# Antibody Fv design against L-fucose mutarotase

Target, L-fucose mutarotase: MTEVDILADVNFPTSSICQCGPVEIRADGLGIPQLLEAILKLLPLDTYVESPAAVMELVPSDKERGLQTAVWKEYESILFRASCTKALAKIERFEFYERAKKAFAVVATGEMALYGNLILKKGVLALSPP

Starting Fv, numbered sequentially along each chain: VH: QVQLVQSGAEVKKPGASVKVSCKASGYTFTAYPMHWVRQAPGQGLEWIGEFLPYSNKPNYNEKFKSKATMTVDTSTNTAYMELSSLRSEDTAVYYCASMSYPLSEEIDNYWGQGTLVTVSS VL: DIQMTQSPSSLSASVGDRVTITCSASSSVKSNYWYQQKPGKAPKLLIYDASKLQSGVPSRFSGSGSGTDYTFTISSLQPEDIATYYCQQFYNNVFTFGQGTKVEIK

Folding the sequences together gives this model.
Amino acid sequence: MTEVDILADVNFPTSSICQCGPVEIRADGLGIPQLLEAILKLLPLDTYVESPAAVMELVPSDKERGLQTAVWKEYESILFRASCTKALAKIERFEFYERAKKAFAVVATGEMALYGNLILKKGVLALSPP
Amino acid sequence: QVQLVQSGAEVKKPGASVKVSCKASGYTFTAYPMHWVRQAPGQGLEWIGEFLPYSNKPNYNEKFKSKATMTVDTSTNTAYMELSSLRSEDTAVYYCASMSYPLSEEIDNYWGQGTLVTVSS
Amino acid sequence: DIQMTQSPSSLSASVGDRVTITCSASSSVKSNYWYQQKPGKAPKLLIYDASKLQSGVPSRFSGSGSGTDYTFTISSLQPEDIATYYCQQFYNNVFTFGQGTKVEIK
């Protein structure tokens, strides 16, 4: 069973997306790395899917000017420690929003990093370690 | 280009403390854990611990938990390791190392040049 | 903590020989790494995640294994491969190095 949740940076249109169905949760005092670490202590990622974690791909103009996405490296460190073996997927902007509209919840955070939005596909952990 | 530049060699007496620095440049300091590793003369590598800049907390090898204190200063991109209550057995070269985890499409692994700490009576 | 055994502690081989080094752990580990260290130098990463070759590392180096048993191979030993090799494993939030294997020519 897979639950899809969004960890949203400060630029994400959380209220508009949540009008389409997702539950809106406020975590304005937290960054996404701290929240991700806490969530993964409670619930594992779904290891049966190809992309249990995903970020929004840079638009062409941001790629061309070399925009840095250091926060993605923080996510990778946290995911590795939580036994995730799958790389972060990068999802085109339109597709990212379409997936977000179908998520169970959007967690609005105080994350200031550009391109900080993170999709998680969570599963129900069996007793087996990953 | 990435560089990790460590402070110079130290000679200390038993019971003293020493603080080794590791200044990082050429990458986003907060994106990568900073590891500390020691190597006594003629011996193998021992992992001391790592500092997780994104969460601002250390993760120590239990063997070194009462010996080492790791901190960072993100304003200067510098990691520090303080060794307390030095004994002759603490004589070693101490390395800092920055490493991404294997989920990355490209793994980064950078090492400082090492700092010799000599503890002699 | 895990207990790790790296074997052999030293070996001597001819140029062109296949060299195999093993690293075994008391518990199944999450990740495995192999490093080369030459005298007076910092270690250099060769293999990560058990079998993935670091950028710029010659293809004669390889790694394999899973769970508790990992193997590092130099398919055709070259003079510049004289060094000490270390496995490193990650388990339960702790990194642990093997004891090292000194590789010499002849």
């Amino acid at each position: 069973m897979t639950e899809v949740d969004i960890l949203a940076d400060v630029n994400f249109p959380t209220s508009s997306i949540c009008q389409c169905g997702p539950v809106e949760i406020r975590a304005d005092g937290l960054g996404i790395p701290q929240l991700l670490e806490a969530i993964l202590k409670l619930l594992p990622l779904d290891t049966y899917v190809e992309s249990p974690a995903a970020v929004m791909e840079l638009v062409p103009s941001d790629k061309e000017r070399g925009l840095q996405t250091a926060v993605w490296k923080e996510y990778e460190s946290i995911l590795f420690r939580a036994s995730c073996t799958k790389a972060l997927a990068k999802i085109e902007r339109f597709e990212f929003y379409e997936r977000a509209k179908k998520a169970f919840a959007v967690v609005a955070t105080g994350e200031m990093a550009l391109y900080g939005n993170l999709i998680l596909k969570k599963g129900v952990l069996a007793l087996s370690p990953p | 280009q990435v560089q990790l530049v460590q402070s110079g060699a130290e000679v200390k007496k038993p019971g003293a403390s020493v603080k080794v620095s590791c200044k990082a440049s050429g990458y986003t300091f907060t994106a990568y854990p900073m590891h500390w590793v020691r190597q006594a003369p003629g011996q193998g590598l021992e992992w001391i611990g790592e500092f997780l800049p994104y969460s601002n907390k250390p993760n120590y090898n239990e063997k070194f938990k009462s010996k080492a204190t790791m901190t960072v200063d993100t304003s200067t991109n510098t990691a520090y390791m303080e060794l307390s209550s030095l004994r002759s057995e603490d004589t070693a070269v101490y390395y800092c190392a920055s490493m991404s985890y294997p989920l990355s499409e490209e793994i980064d692994n950078y090492w400082g040049q090492g700092t010799l700490v000599t503890v002699s009576s | 903590d895990i207990q790790m055994t790296q074997s052999p502690s030293s070996l001597s081989a001819s140029v062109g020989d296949r060299v195999t080094i093993t690293c075994s752990a008391s518990s199944s580990v999450k990740s495995n790494y192999w490093y080369q260290q030459k005298p007076g130098k910092a270690p250099k990463l060769l293999i990560y995640d058990a079998s993935k070759l670091q950028s710029g590392v010659p293809s004669r180096f390889s790694g394999s294994g899973s769970g508790t048993d990992y193997t590092f191979t130099i398919s055709s030993l070259q003079p510049e491969d004289i060094a000490t090799y270390y496995c490193q494993q990650f388990y339960n939030n702790v990194f642990t190095f093997g004891q090292g294997t000194k590789v010499e020519i002849k």

All structures and binding effects described here were computed rather than measured, and may be mistaken.

## CDR-L1 and CDR-H3

The first variant combined VH serine 104 to asparagine with VL serine 31 to histidine, and predicted binding was essentially unchanged. VH Ser104 had hydrogen-bonded to target Glu76, whereas the asparagine only grazed target Ala87. VL His31 lay against target Phe80, as the serine had. VL Phe95 also reached Phe80, while VL Lys30 lost its hydrogen bond to target Ser83. These changes may have offset one another, and the starting design remained the template.

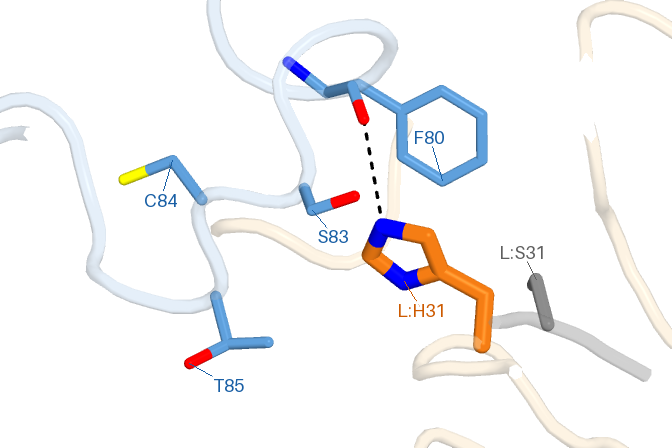
VL serine 31 to histidine near target Phe80, Ser83, Cys84 and Thr85, with the old side chain gray, the new one orange and target residues blue. The close-ups each come from a single predicted structure, whose polar contacts are dashed; the text counts only contacts that most of the models share.

Changing VL serine 31 to glycine also made no appreciable difference to predicted affinity. The contact with target Phe80 disappeared along with the side chain, and VH Asp108 gained a salt bridge to target Lys73. The serine's packing appeared dispensable, but the template was kept.

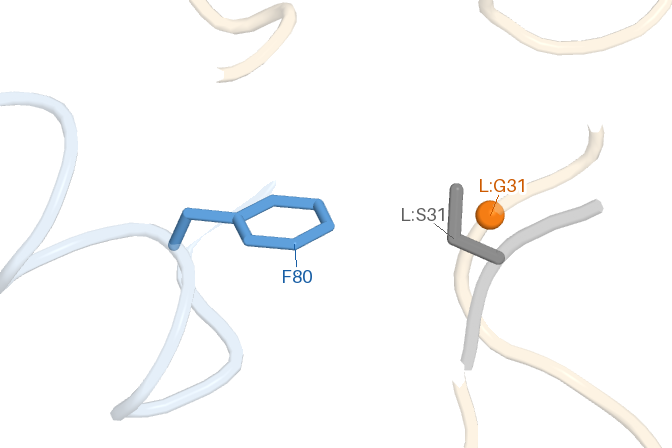
VL serine 31 to glycine, shown with target Phe80.

## CDR-H2

Predicted binding was stronger with VH asparagine 59 to leucine. The asparagine had scarcely reached target Arg81, whereas the leucine packed against it. Arginine has a hydrocarbon stem beneath its charged tip, which probably suited the nonpolar replacement.

Neighboring contacts shifted as well. VH Glu50 gained a hydrogen bond to target Ser77, VH Leu52 settled against target Glu74, and VH Tyr54 exchanged target Ile78 for Val71. VH Thr28 left target Ala70, and VL Asn93 lost a hydrogen bond to Arg81. This variant became the template.

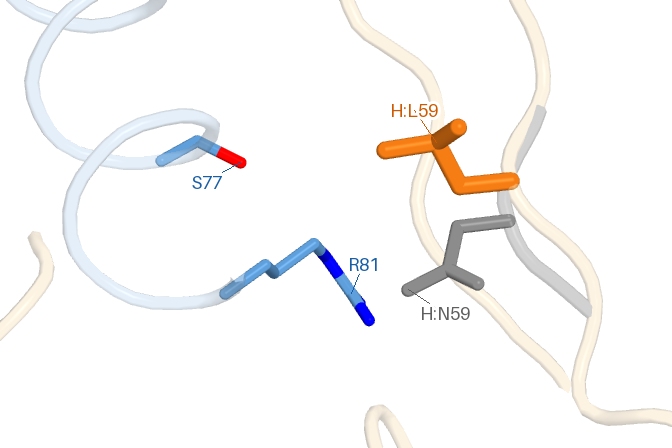
VH asparagine 59 to leucine near target Ser77 and Arg81, with the old binder laid onto the new pose.

VH leucine 52 to glutamine produced a predicted loss and was not kept. The glutamine hydrogen-bonded to target Ser77 instead of packing against target Glu74. Meanwhile, VH Glu50 lost its own bond to Ser77, and backbone hydrogen bonds from VH Tyr54 to Glu74 and from VL Asn93 to target Arg81 disappeared. The new polar contact may therefore have come at the expense of existing ones.

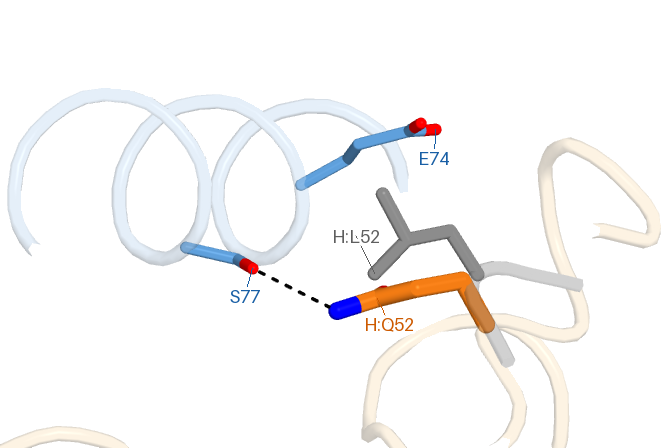
VH leucine 52 to glutamine, shown with target Glu74 and Ser77.

With VH leucine 52 to methionine, expected affinity stayed level. Methionine preserved the packing against target Glu74, and VL Asn93 regained a hydrogen bond to target Arg81. Together with the glutamine result, this suggested that position 52 favored nonpolar character without requiring one exact shape. The template retained leucine.

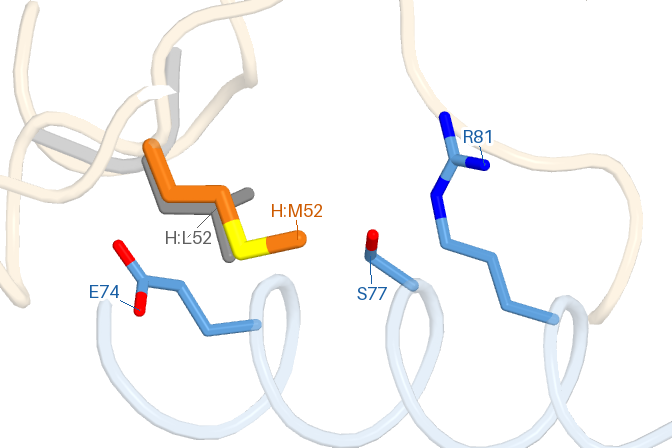
VH leucine 52 to methionine near target Glu74, Ser77 and Arg81.

Substituting VH lysine 57 to histidine was neutral for predicted binding, so lysine stayed. Its salt bridge to target Glu37 became a hydrogen bond from the histidine. A polar partner for this carboxylate seemed sufficient, even without a full positive charge.

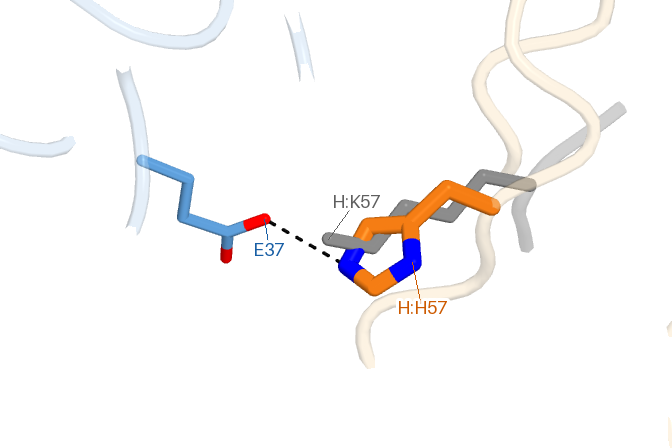
VH lysine 57 to histidine, shown with target Glu37.

VH serine 55 to aspartate was expected to reduce affinity. The serine had hydrogen-bonded to target Glu74 through both side chain and backbone. Aspartate lost those bonds and placed a negative charge near target Glu37, where repulsion was likely. VH Leu52 and Tyr54 also lost contacts with Glu74, and VH Glu50 lost its bond to target Ser77. Gains elsewhere, including VH Thr28 on target Ala70 and VH Ala31 on target Lys73, apparently did not compensate. The substitution was discarded.

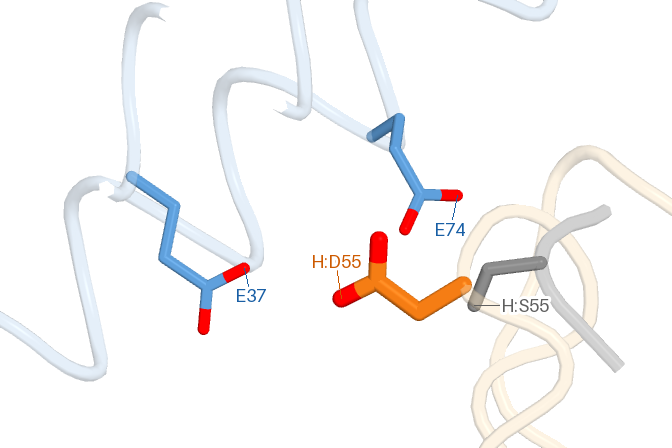
VH serine 55 to aspartate near target Glu37 and Glu74, with the old binder laid onto the new pose.

For VH tyrosine 54 to asparagine, predicted binding was weaker, and tyrosine was retained. It had packed against target Val71, Glu74, Glu111 and Ala113, with hydrogen bonds to Glu111 and the Ala113 backbone, and a backbone bond to Glu74. The shorter asparagine packed against and hydrogen-bonded to Glu74 alone. VH Leu52 and Ser55 lost contacts with Glu74, although VH Thr28 and Tyr101 gained packing elsewhere. Reach across this patch was probably important.

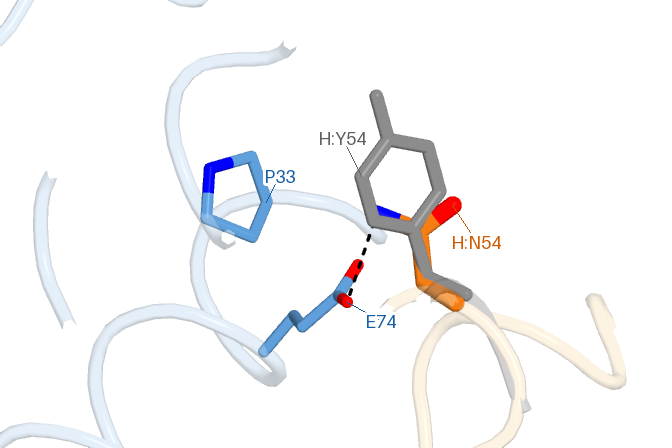
VH tyrosine 54 to asparagine near target Pro33 and Glu74, with the old binder laid onto the new pose.

A large predicted loss followed VH tyrosine 54 to glutamate, which was rejected. The complex could not be modelled reliably, so no new contacts could be assigned. A plausible explanation was that the substitution removed the ring's broad packing while introducing a carboxylate near target Glu74 and Glu111.

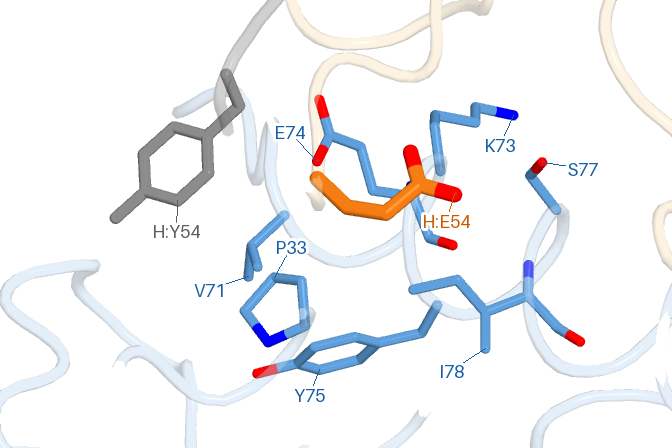
VH tyrosine 54 to glutamate, laid onto the earlier design's pose, with target Pro33, Val71, Lys73, Glu74, Tyr75, Ser77 and Ile78.

VH serine 55 to glycine weakened predicted binding and was also set aside. Glycine made no lasting contact in place of the serine's bonds to target Glu74. VH Leu52 lost its packing on Glu74, VH Glu50 its bond to target Ser77, and VH Tyr54 its bond to target Glu111. Because glycine is uncharged, repulsion could not account for both results at position 55. The hydroxyl probably helped hold the loop against the target.

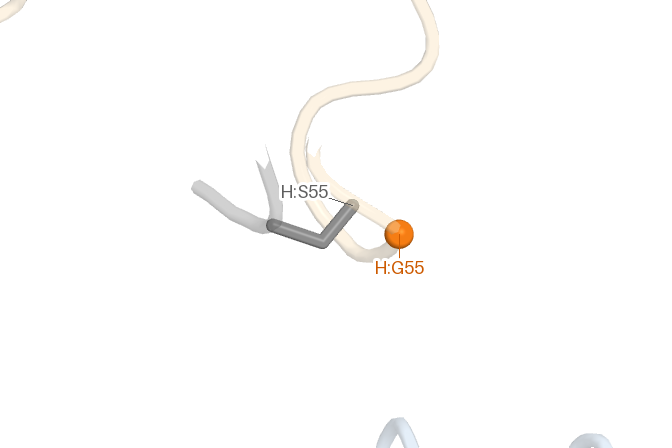
VH serine 55 to glycine, with the old binder laid onto the new pose and no target residue close enough to be drawn.

## CDR-L1 and the VH loops

VL serine 31 to alanine left expected affinity about where it was, and the template was unchanged. Alanine rested against target Phe80 just as serine had, consistent with the hydroxyl contributing little at this tolerant position.

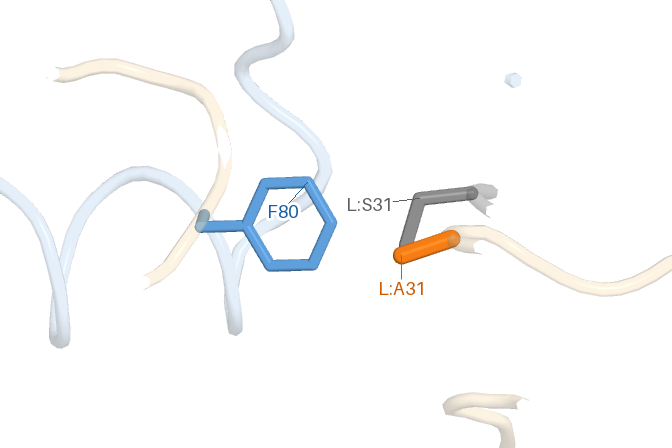
VL serine 31 to alanine, shown with target Phe80.

Pairing VH alanine 31 to aspartate with VH serine 55 to valine made predicted binding much weaker. In the template, VH Ala31 had packed against target Ala70 and VH Ser55 had bonded to target Glu74. The variant yielded no dependable binding arrangement and was dropped. Removing the serine hydroxyl again may have contributed, but its effect could not be separated from that of the added charge at position 31.

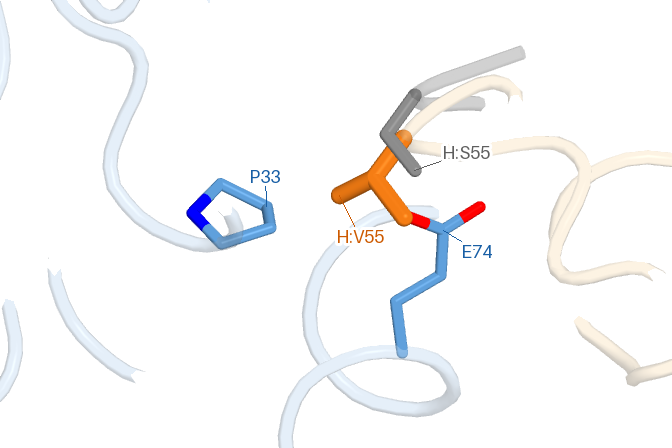
VH serine 55 to valine, laid onto the earlier design's pose, with target Pro33 and Glu74.

Together, VH phenylalanine 29 to tyrosine and VH leucine 103 to isoleucine gave a predicted gain. Neither aromatic residue at position 29, in CDR-H1, made a persistent target contact. In CDR-H3, isoleucine kept the leucine's packing against target Glu76, Phe80 and Thr85, but touched Lys86 instead of Leu79. VH Pro33 gained contact with target Lys73, and VL Ser31 left Phe80. These small rearrangements did not clearly explain the gain, and neither substitution was tested alone. Both entered the template.

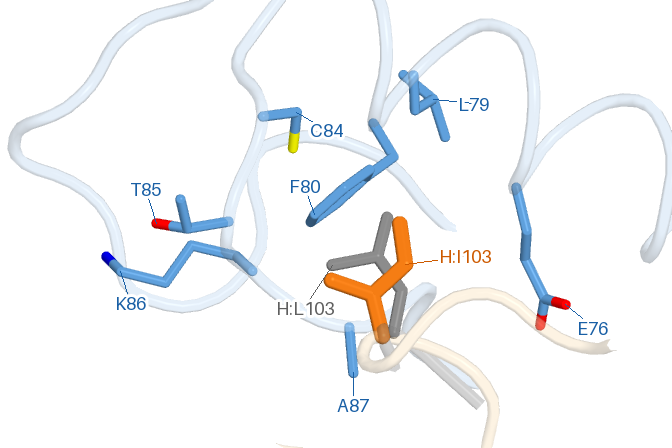
VH leucine 103 to isoleucine near target Glu76, Leu79, Phe80, Cys84, Thr85, Lys86 and Ala87.

VH tyrosine 54 to arginine was expected to enhance affinity greatly. Arginine preserved the packing against target Val71, Glu74 and Ala113, along with the backbone bond to Glu74. It also reached target Pro33 and formed a salt bridge with Glu111. Elsewhere, VH Tyr27 packed against target Gln68, and VH Ser100 and Ser104 hydrogen-bonded to target Lys73. Length combined with positive charge probably suited this acidic patch, consistent with the predicted losses for the short asparagine and the negative glutamate. The substitution was carried forward.

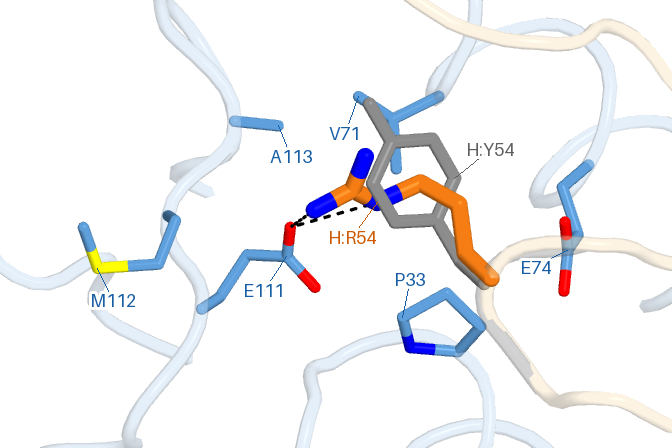
VH tyrosine 54 to arginine near target Pro33, Val71, Glu74, Glu111, Met112 and Ala113.

## The complete interface

That last variant was the best overall, with a confidently modelled interface and much stronger predicted binding than the starting Fv. It carried four substitutions, all in VH: phenylalanine 29 to tyrosine, tyrosine 54 to arginine, asparagine 59 to leucine and leucine 103 to isoleucine.

Final Fv: VH: QVQLVQSGAEVKKPGASVKVSCKASGYTYTAYPMHWVRQAPGQGLEWIGEFLPRSNKPLYNEKFKSKATMTVDTSTNTAYMELSSLRSEDTAVYYCASMSYPISEEIDNYWGQGTLVTVSS VL: DIQMTQSPSSLSASVGDRVTITCSASSSVKSNYWYQQKPGKAPKLLIYDASKLQSGVPSRFSGSGSGTDYTFTISSLQPEDIATYYCQQFYNNVFTFGQGTKVEIK

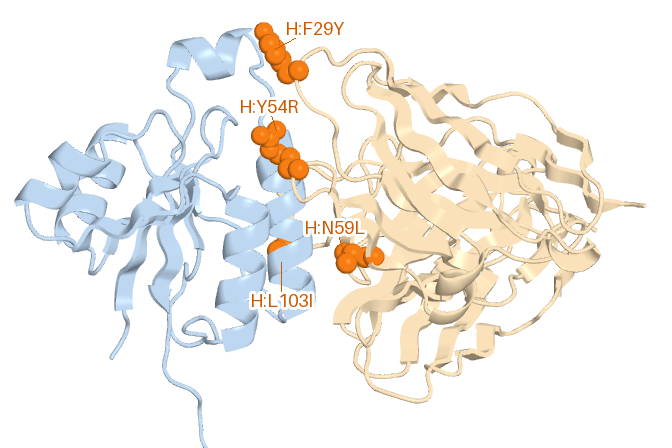
The whole final complex, with the target pale blue, the binder pale orange and side chains that differ from the start as orange spheres.

The modelled interface centered on the target helix bearing Lys73, Glu74, Ser77, Phe80 and Arg81. Around Glu74 and the nearby Glu111, the predictions favored a long, positive side chain at VH 54, serine at VH 55 and a nonpolar residue at VH 52. At Arg81, they favored leucine at VH 59, alongside the salt bridge from VH Glu50. Target Phe80 was covered by VH Tyr101, Pro102 and Ile103 and by VL Lys30 and Phe90, while target Lys73 paired with VH Ser100, Ser104 and Asp108. Most of these latter positions were never varied, so their preferences remained untested.

VL 31 tolerated small residues, and VH 57 accepted lysine or histidine. The predictions argued against acidic residues at VH 54 or 55, a short side chain at VH 54, removal of the hydroxyl at VH 55, and trading nonpolar packing for a polar amide at VH 52.